# Designing a nanobody against a SnoaL-like domain protein

The target is a SnoaL-like domain protein from Burkholderiales.

Target sequence: MQFSVNELLSRNLLAIFGERDSAARMKELETIWLPEGCFVDPDGRIVGLDAINRKVATLQARFPDFEVVERGPVDVMHGIGRLAWGFGPENNRTVVTGVDIAITRDGKLLELYAFIDR

Starting nanobody, numbered sequentially rather than by an antibody scheme: QLQLVESGGGLVQAGGSMRLSCAASGTITNYVVGWHRQAPGKQRELVARISILGTSYDDSVKGRFTISRDNTKNTVYLQMNSLKVEDTAVYYCAAKHILFNPDSDDFTYWGQGTQVTVSS

Structure prediction before any mutation:
Amino acid sequence: MQFSVNELLSRNLLAIFGERDSAARMKELETIWLPEGCFVDPDGRIVGLDAINRKVATLQARFPDFEVVERGPVDVMHGIGRLAWGFGPENNRTVVTGVDIAITRDGKLLELYAFIDR
Amino acid sequence: QLQLVESGGGLVQAGGSMRLSCAASGTITNYVVGWHRQAPGKQRELVARISILGTSYDDSVKGRFTISRDNTKNTVYLQMNSLKVEDTAVYYCAAKHILFNPDSDDFTYWGQGTQVTVSS
């Protein structure tokens, strides 16, 4: 199944980075990511769906009361997507903010770069 | 870049109290802020840290020191009570982004330091 760039960024944020069940998160990864996809953030580059799933789990364990929110629409440019996001507890979903930049191929995520606002 | 400026150091008698301030040039809500100290001839050590996730203290200061923050003033405080001669050091404020590795002592931004001298 192919997804729009808009859908890919939104689902990645909400249904992967926002999903605390590891098995459900892995099913979503398999649905919207290419198998050799990579995720990059300030800590480094992670390749493969298992590695991405573990990265998310580690992040969520550090922040048990934090949830993700979208901060505006997805902007799309020739198979590239940009989505601003927030991450924080219920009373302040923008404690951390950042921007995801994604490269897509064949209606799936290939690369995602998470820039953390300073 | 986030800039940190310490103040409040000086000379104090053993058993006394002192409050240090760390004024930040911007919001600190998304940062871990730590107070560190370096005594003459010793390595710099983390004394206390604070973030939205909570606080922690070195065992040598538990019960005597309290770290707190005022997000409206972008300021972190270290209240030091029951001071001992062994607390004599240069105290540094440092900050790192809350998403960065929690096990690392690598803080990104550092203040210039403020001297605390505890006399017997």

All structures and binding outcomes here are computational estimates, and none has been measured.

## The CDR loops and the target's nonpolar surface

Problem: What does the mutation N30L, in the binder's CDR1, do to the starting design?

Solution: It is predicted to diminish binding. Binder Asn30 rests against target Val95, and leucine might seem a natural partner for valine, yet the model cannot place this variant with confidence. The starting design remains the running best.

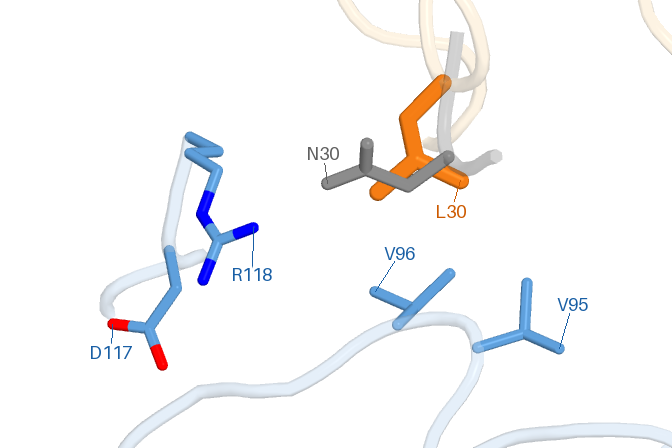
N30L is shown with the old side chain in gray, the new one in orange, and target Val95, Val96, Asp117 and Arg118 in blue. Throughout, dashed lines are the polar contacts of just the one model drawn; the text goes by what most predictions agree on, which may be fewer bonds.

Problem: How does the binder fare with Y31T in CDR1 and L53Y in CDR2?

Solution: Predicted affinity is far lower, and no reliable complex emerges. Binder Tyr31 only grazes target Arg118, while Leu53 lies against target Phe63 and Phe66. A larger, hydroxyl-bearing ring may fit poorly there, but Y31T could also be responsible.

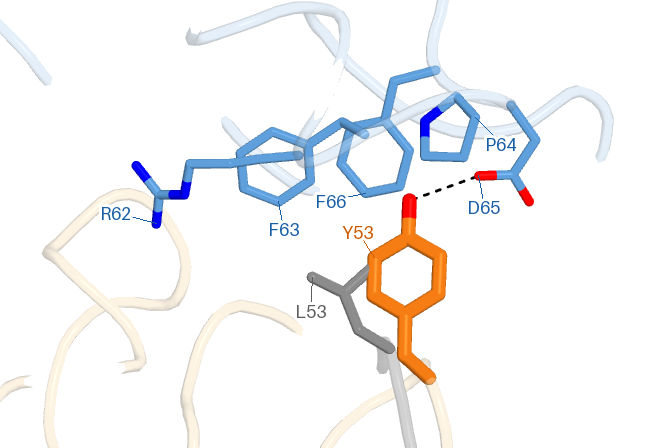
L53Y is shown with target Arg62 through Phe66.

Problem: What follows from L99K in CDR3?

Solution: The variant is a much poorer predicted binder, with an uncertain placement. Binder Leu99 nestles among target Phe63, Phe87, Val96 and Ile116. Burying lysine's charge among these nonpolar groups would probably be costly.

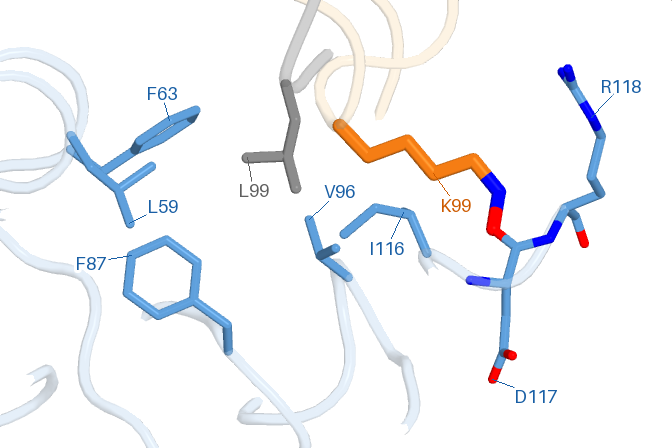
L99K appears among target Leu59, Phe63, Phe87, Val96 and Ile116.

Problem: What happens when N30T in CDR1 is paired with T108V in CDR3?

Solution: The pair is expected to reduce affinity, and the binding geometry becomes unclear. Binder Asn30 touches target Val95, whereas Thr108 has no consistent partner on the target. That casts suspicion on position 30, though an indirect effect of T108V is possible.

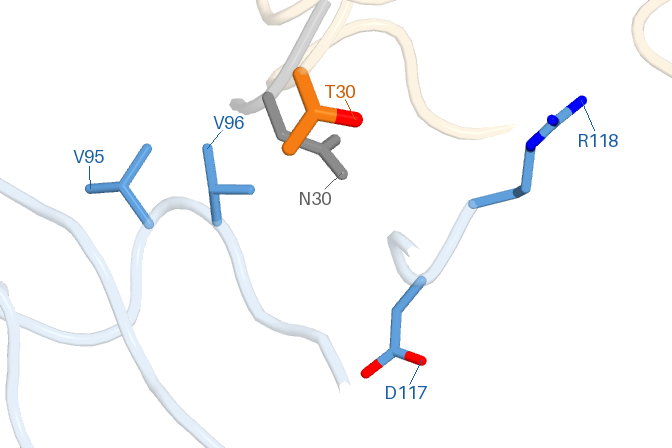
N30T is drawn beside target Val95, Val96, Asp117 and Arg118.

Problem: How does L53F, alone in CDR2, compare with the running best?

Solution: It is far less likely to bind, by the model, which finds no convincing arrangement. Both variants with a ring at binder position 53 fare badly, suggesting that the space beside target Phe63 and Phe66 suits leucine's smaller shape.

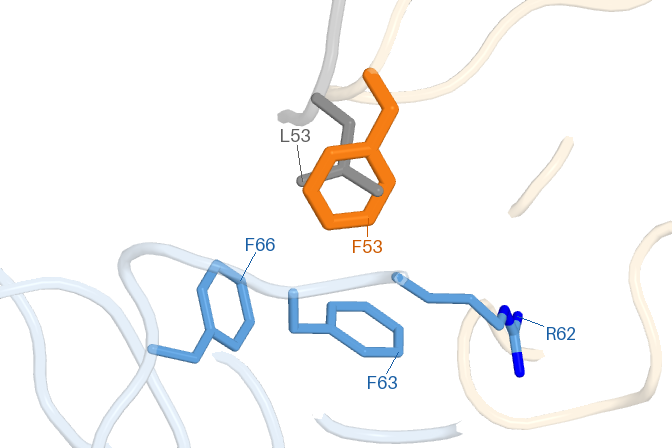
L53F is shown near target Arg62, Phe63 and Phe66.

Problem: What is the effect of L99Y in CDR3?

Solution: It is predicted to boost binding and becomes the running best. Binder Tyr99 keeps leucine's backbone hydrogen bond to target Arg62 and its contact with Ile116. It trades target Phe63, Phe87 and Val96 for Asp41, Pro42 and Leu59, and forms a hydrogen bond to Asp41. Binder Phe100 also gains contact with target Arg118. Tyrosine seems to suit a site with nonpolar walls and a carboxylate within reach of its hydroxyl.

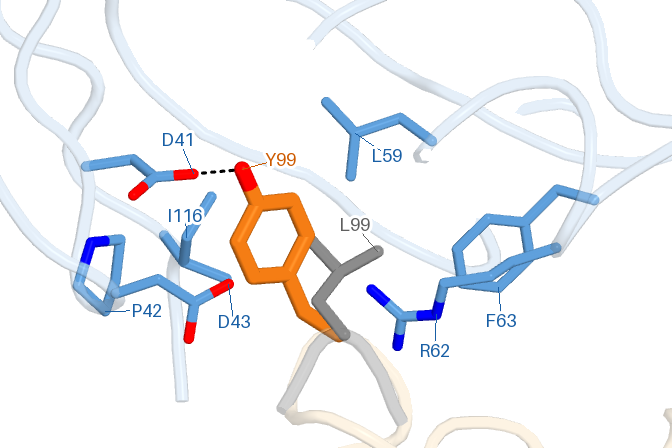
L99Y appears with target Asp41, Pro42, Leu59, Arg62 and Ile116.

## CDR1 and binder position 99

Problem: With L99Y carried forward, what do T29Y and N30F do in CDR1?

Solution: Predicted affinity drops sharply, and the model settles on no trustworthy complex. Binder Thr29 only brushes target Asn92 and Val95, and Asn30 leans on that same valine. Two large rings may crowd this spot, although their effects cannot be separated.

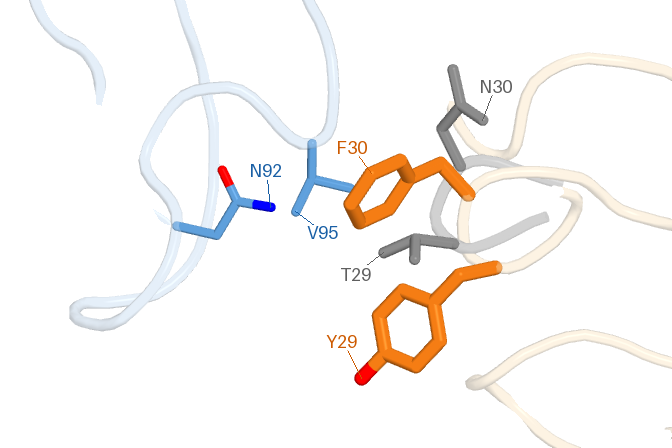
T29Y and N30F are drawn with target Asn92 and Val95.

Problem: How does Y99E in CDR3 fare?

Solution: It is expected to reduce affinity greatly, and its contacts cannot be assigned reliably. Glutamate removes the ring that lies against target Pro42, Leu59 and Ile116, and its negative charge may repel target Asp41.

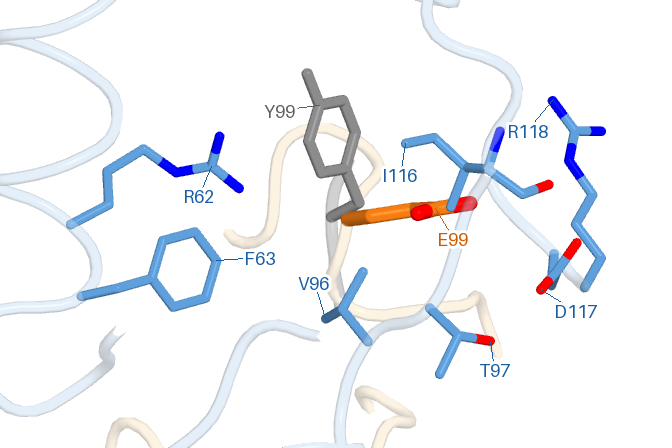
The Y99E variant is laid onto the earlier design's pose, near target Arg62, Phe63, Val96 and Ile116.

Problem: What about the opposite charge, Y99R?

Solution: This too is a far poorer predicted binder, without a dependable placement. Arginine could in principle pair with target Asp41, but lysine, glutamate and arginine all do badly at binder position 99. The largely nonpolar surroundings appear to favor an uncharged side chain.

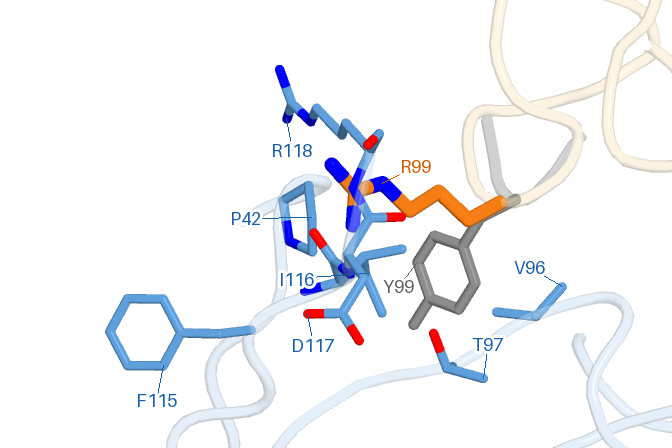
The Y99R variant is laid onto the earlier design's pose, near target Pro42, Val96, Ile116 and Asp117.

Problem: What does N30S do in CDR1?

Solution: Predicted affinity is higher, so N30S joins L99Y in the running best. Binder Ser30 makes only glancing contact with target Val95, where asparagine sits closer, and binder His97 gains contact with target Arg118. Meanwhile binder Ile52 leaves target Phe66, Tyr99 leaves target Pro42, and Ile98 loses its backbone hydrogen bond to target Arg62. These contacts do not readily explain the gain, though a small residue may let the loop settle more easily.

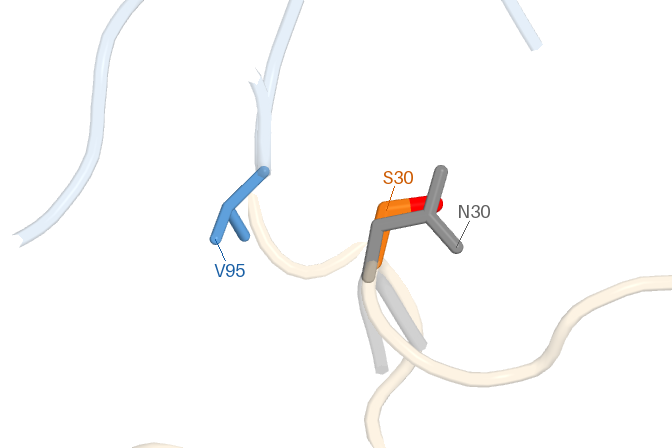
N30S is shown beside target Val95.

## CDR3, CDR1 and the target's C-terminal region

Problem: What comes of adding T29D in CDR1 and H97N in CDR3?

Solution: The pair is expected to enhance affinity, and both mutations enter the running best. Like histidine, binder Asn97 hydrogen-bonds to the backbone of target Asp117 and lies against Arg118, but it gives up target Val96. Binder Asp29 touches target Val95 less than threonine does.

Elsewhere, binder Ser30 gains a hydrogen bond to the backbone of target Val95. Binder Ile52 and Ile98 recover their links to target Phe66 and Arg62, respectively, while Pro102 eases away from that arginine. The loops may be seated better overall, but neither mutation can take sole credit.

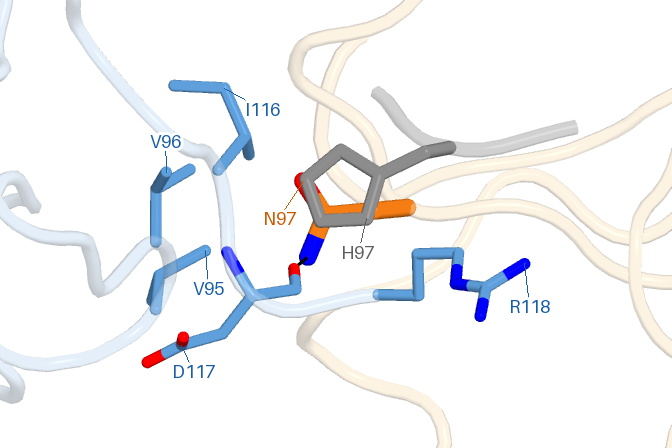
H97N appears with target Val95, Val96, Ile116, Asp117 and Arg118.

Problem: How does N97L in CDR3 compare?

Solution: It is less likely to bind, by the model. Binder Leu97 still meets target Arg118, but its side chain cannot hydrogen-bond to the backbone of target Asp117. Binder Pro102 regains target Arg62, while Tyr99 loses target Pro42. The missing hydrogen bond is a plausible cause.

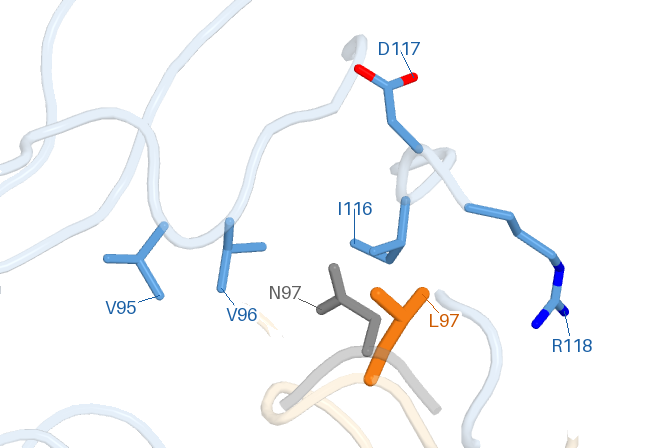
N97L is drawn near target Val96, Ile116, Asp117 and Arg118.

Problem: What do Y99F and F100Q do together in CDR3?

Solution: They are predicted to diminish binding severely, leaving the complex ill defined. Y99F removes the hydroxyl that bonds to target Asp41, and F100Q removes the ring resting on target Pro42, Ile116 and Arg118. Either loss could matter.

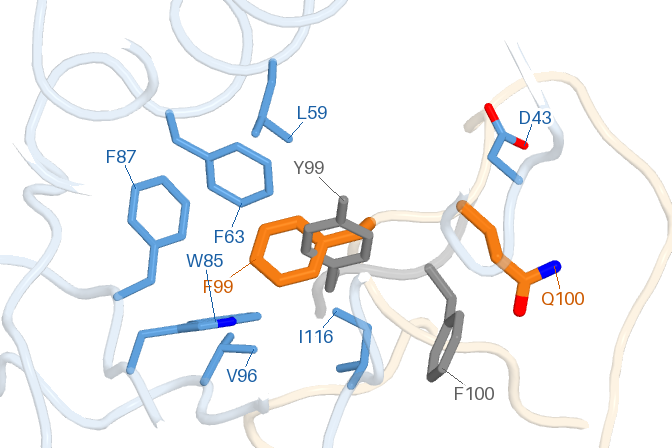
Y99F and F100Q are shown with target Leu59, Phe63, Trp85, Phe87, Val96 and Ile116.

Problem: What if F100Q is instead paired with P102E, also in CDR3?

Solution: Predicted affinity is lower than for the running best. Binder Gln100 keeps the backbone hydrogen bond to target Arg62 but loses the ring's packing, and binder Asn97 slips off target Arg118. Binder Glu102, like proline, only skims target Arg62, so the missing ring is the likelier cause. The steeper fall when F100Q accompanies Y99F hints that the Tyr99 hydroxyl matters too.

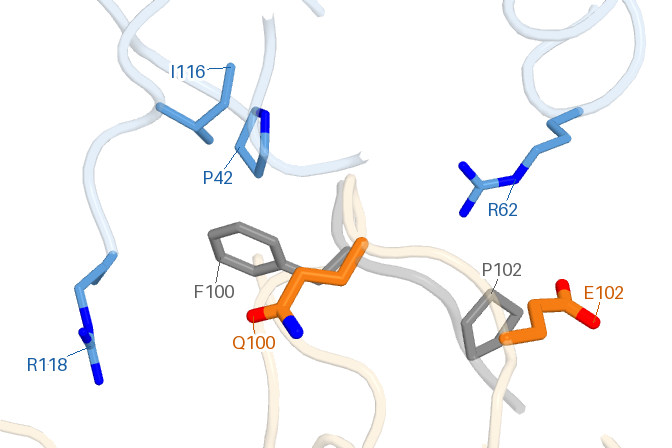
F100Q and P102E appear with target Pro42, Arg62, Ile116 and Arg118.

Problem: What is the effect of Y109Q, at the end of CDR3?

Solution: The variant is a poorer predicted binder. Binder Tyr109 just reaches target Arg118, and glutamine makes no lasting contact. Binder Asn97 and Phe100 also lose their packing against that arginine, and Phe100 parts from target Ile116. The tyrosine may help hold these neighbors in place.

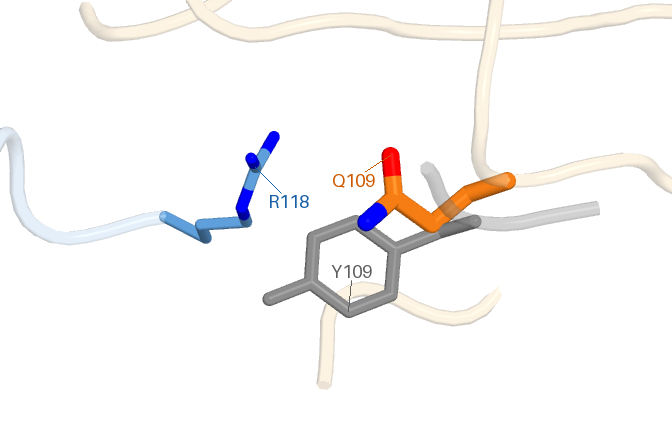
Y109Q is shown with target Arg118.

Problem: How does the binder respond to S30D in CDR1 with I98L in CDR3?

Solution: It becomes much less likely to bind, by the model, and cannot be positioned with confidence. Binder Ser30 hydrogen-bonds to the backbone of target Val95, while Ile98 lies against target Phe63 and bonds through its backbone to target Arg62. Aspartate's charge or leucine's different branching could disturb these contacts.

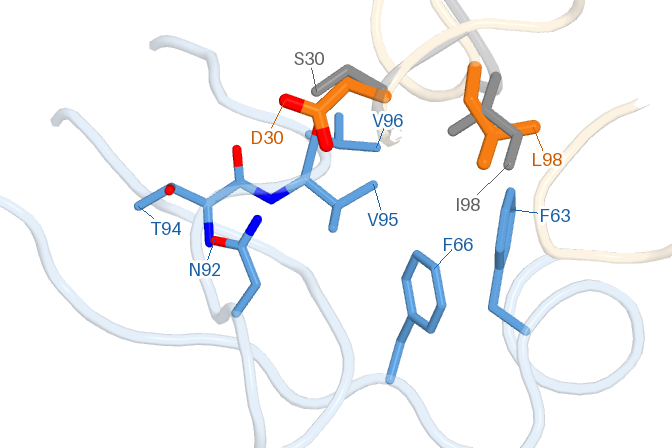
The variant with S30D and I98L is laid onto the earlier design's pose, near target Phe63, Phe66, Thr94 and Val95.

Problem: What does Y109N do in CDR3?

Solution: It is expected to reduce affinity. Binder Asn109 lacks tyrosine's light touch on target Arg118, and binder Asn97 again loses its packing there. Both amide replacements thus point to a supporting role for the tyrosine.

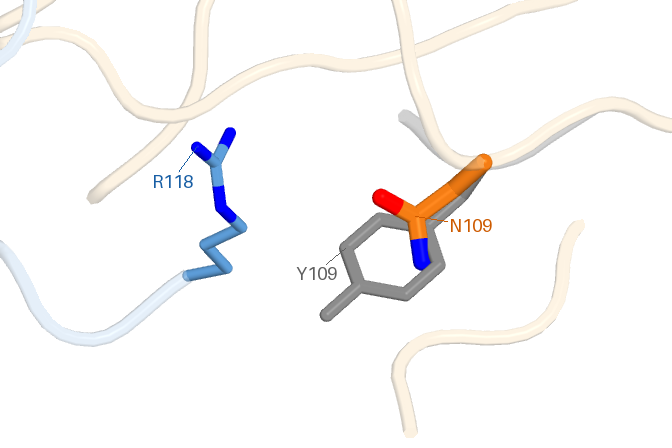
Y109N is drawn with target Arg118.

Problem: What follows from N97W and P102W in CDR3?

Solution: Predicted affinity is far lower, with no credible binding geometry. Tryptophan is probably too bulky to reproduce binder Asn97's hydrogen bond to the backbone of target Asp117. Binder Pro102 hardly meets target Arg62, but replacing a proline could reshape the loop, so the cause stays open.

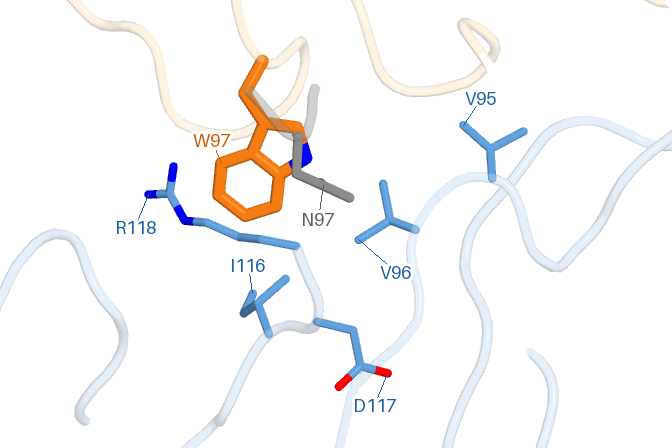
N97W appears beside target Val95, Val96, Ile116, Asp117 and Arg118.

## The whole interface

The best design overall carries T29D, N30S, H97N and L99Y. It is a far better predicted binder than the starting nanobody, and its interface is modelled with confidence.

Final sequence: QLQLVESGGGLVQAGGSMRLSCAASGTIDSYVVGWHRQAPGKQRELVARISILGTSYDDSVKGRFTISRDNTKNTVYLQMNSLKVEDTAVYYCAAKNIYFNPDSDDFTYWGQGTQVTVSS

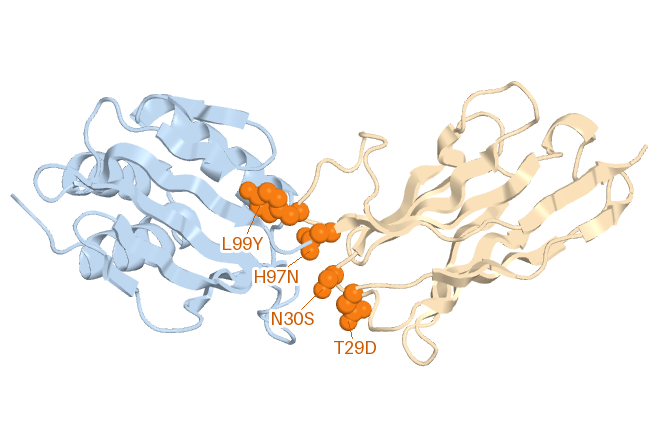
The final complex shows the target in pale blue and the binder in pale orange, with side chains that differ from the start as orange spheres.

The predictions favor an interface carried by binder positions 97 to 100. Position 99 does best with tyrosine, whose ring meets target Pro42, Leu59, Val96 and Ile116 while its hydroxyl reaches Asp41. Phenylalanine at 100 covers target Pro42, Ile116 and Arg118, and isoleucine at 98 meets target Phe63. The backbone of this stretch hydrogen-bonds to target Arg62. At 97, a compact polar side chain such as asparagine suits the backbone of target Asp117.

Around this core, the model prefers a small serine at binder position 30 beside target Val95, leucine at 53 against target Phe63, and tyrosine at 109 near target Arg118. Binder Tyr31 bonds to the backbone of target Arg118, and Ile52 rests on target Phe66 and Val95, though neither is tested alone.

The predictions argue against charge at 99, aromatic rings at 53, larger side chains at 30 and amides at 109, and against giving up the hydrogen bond at 97 or the ring at 100.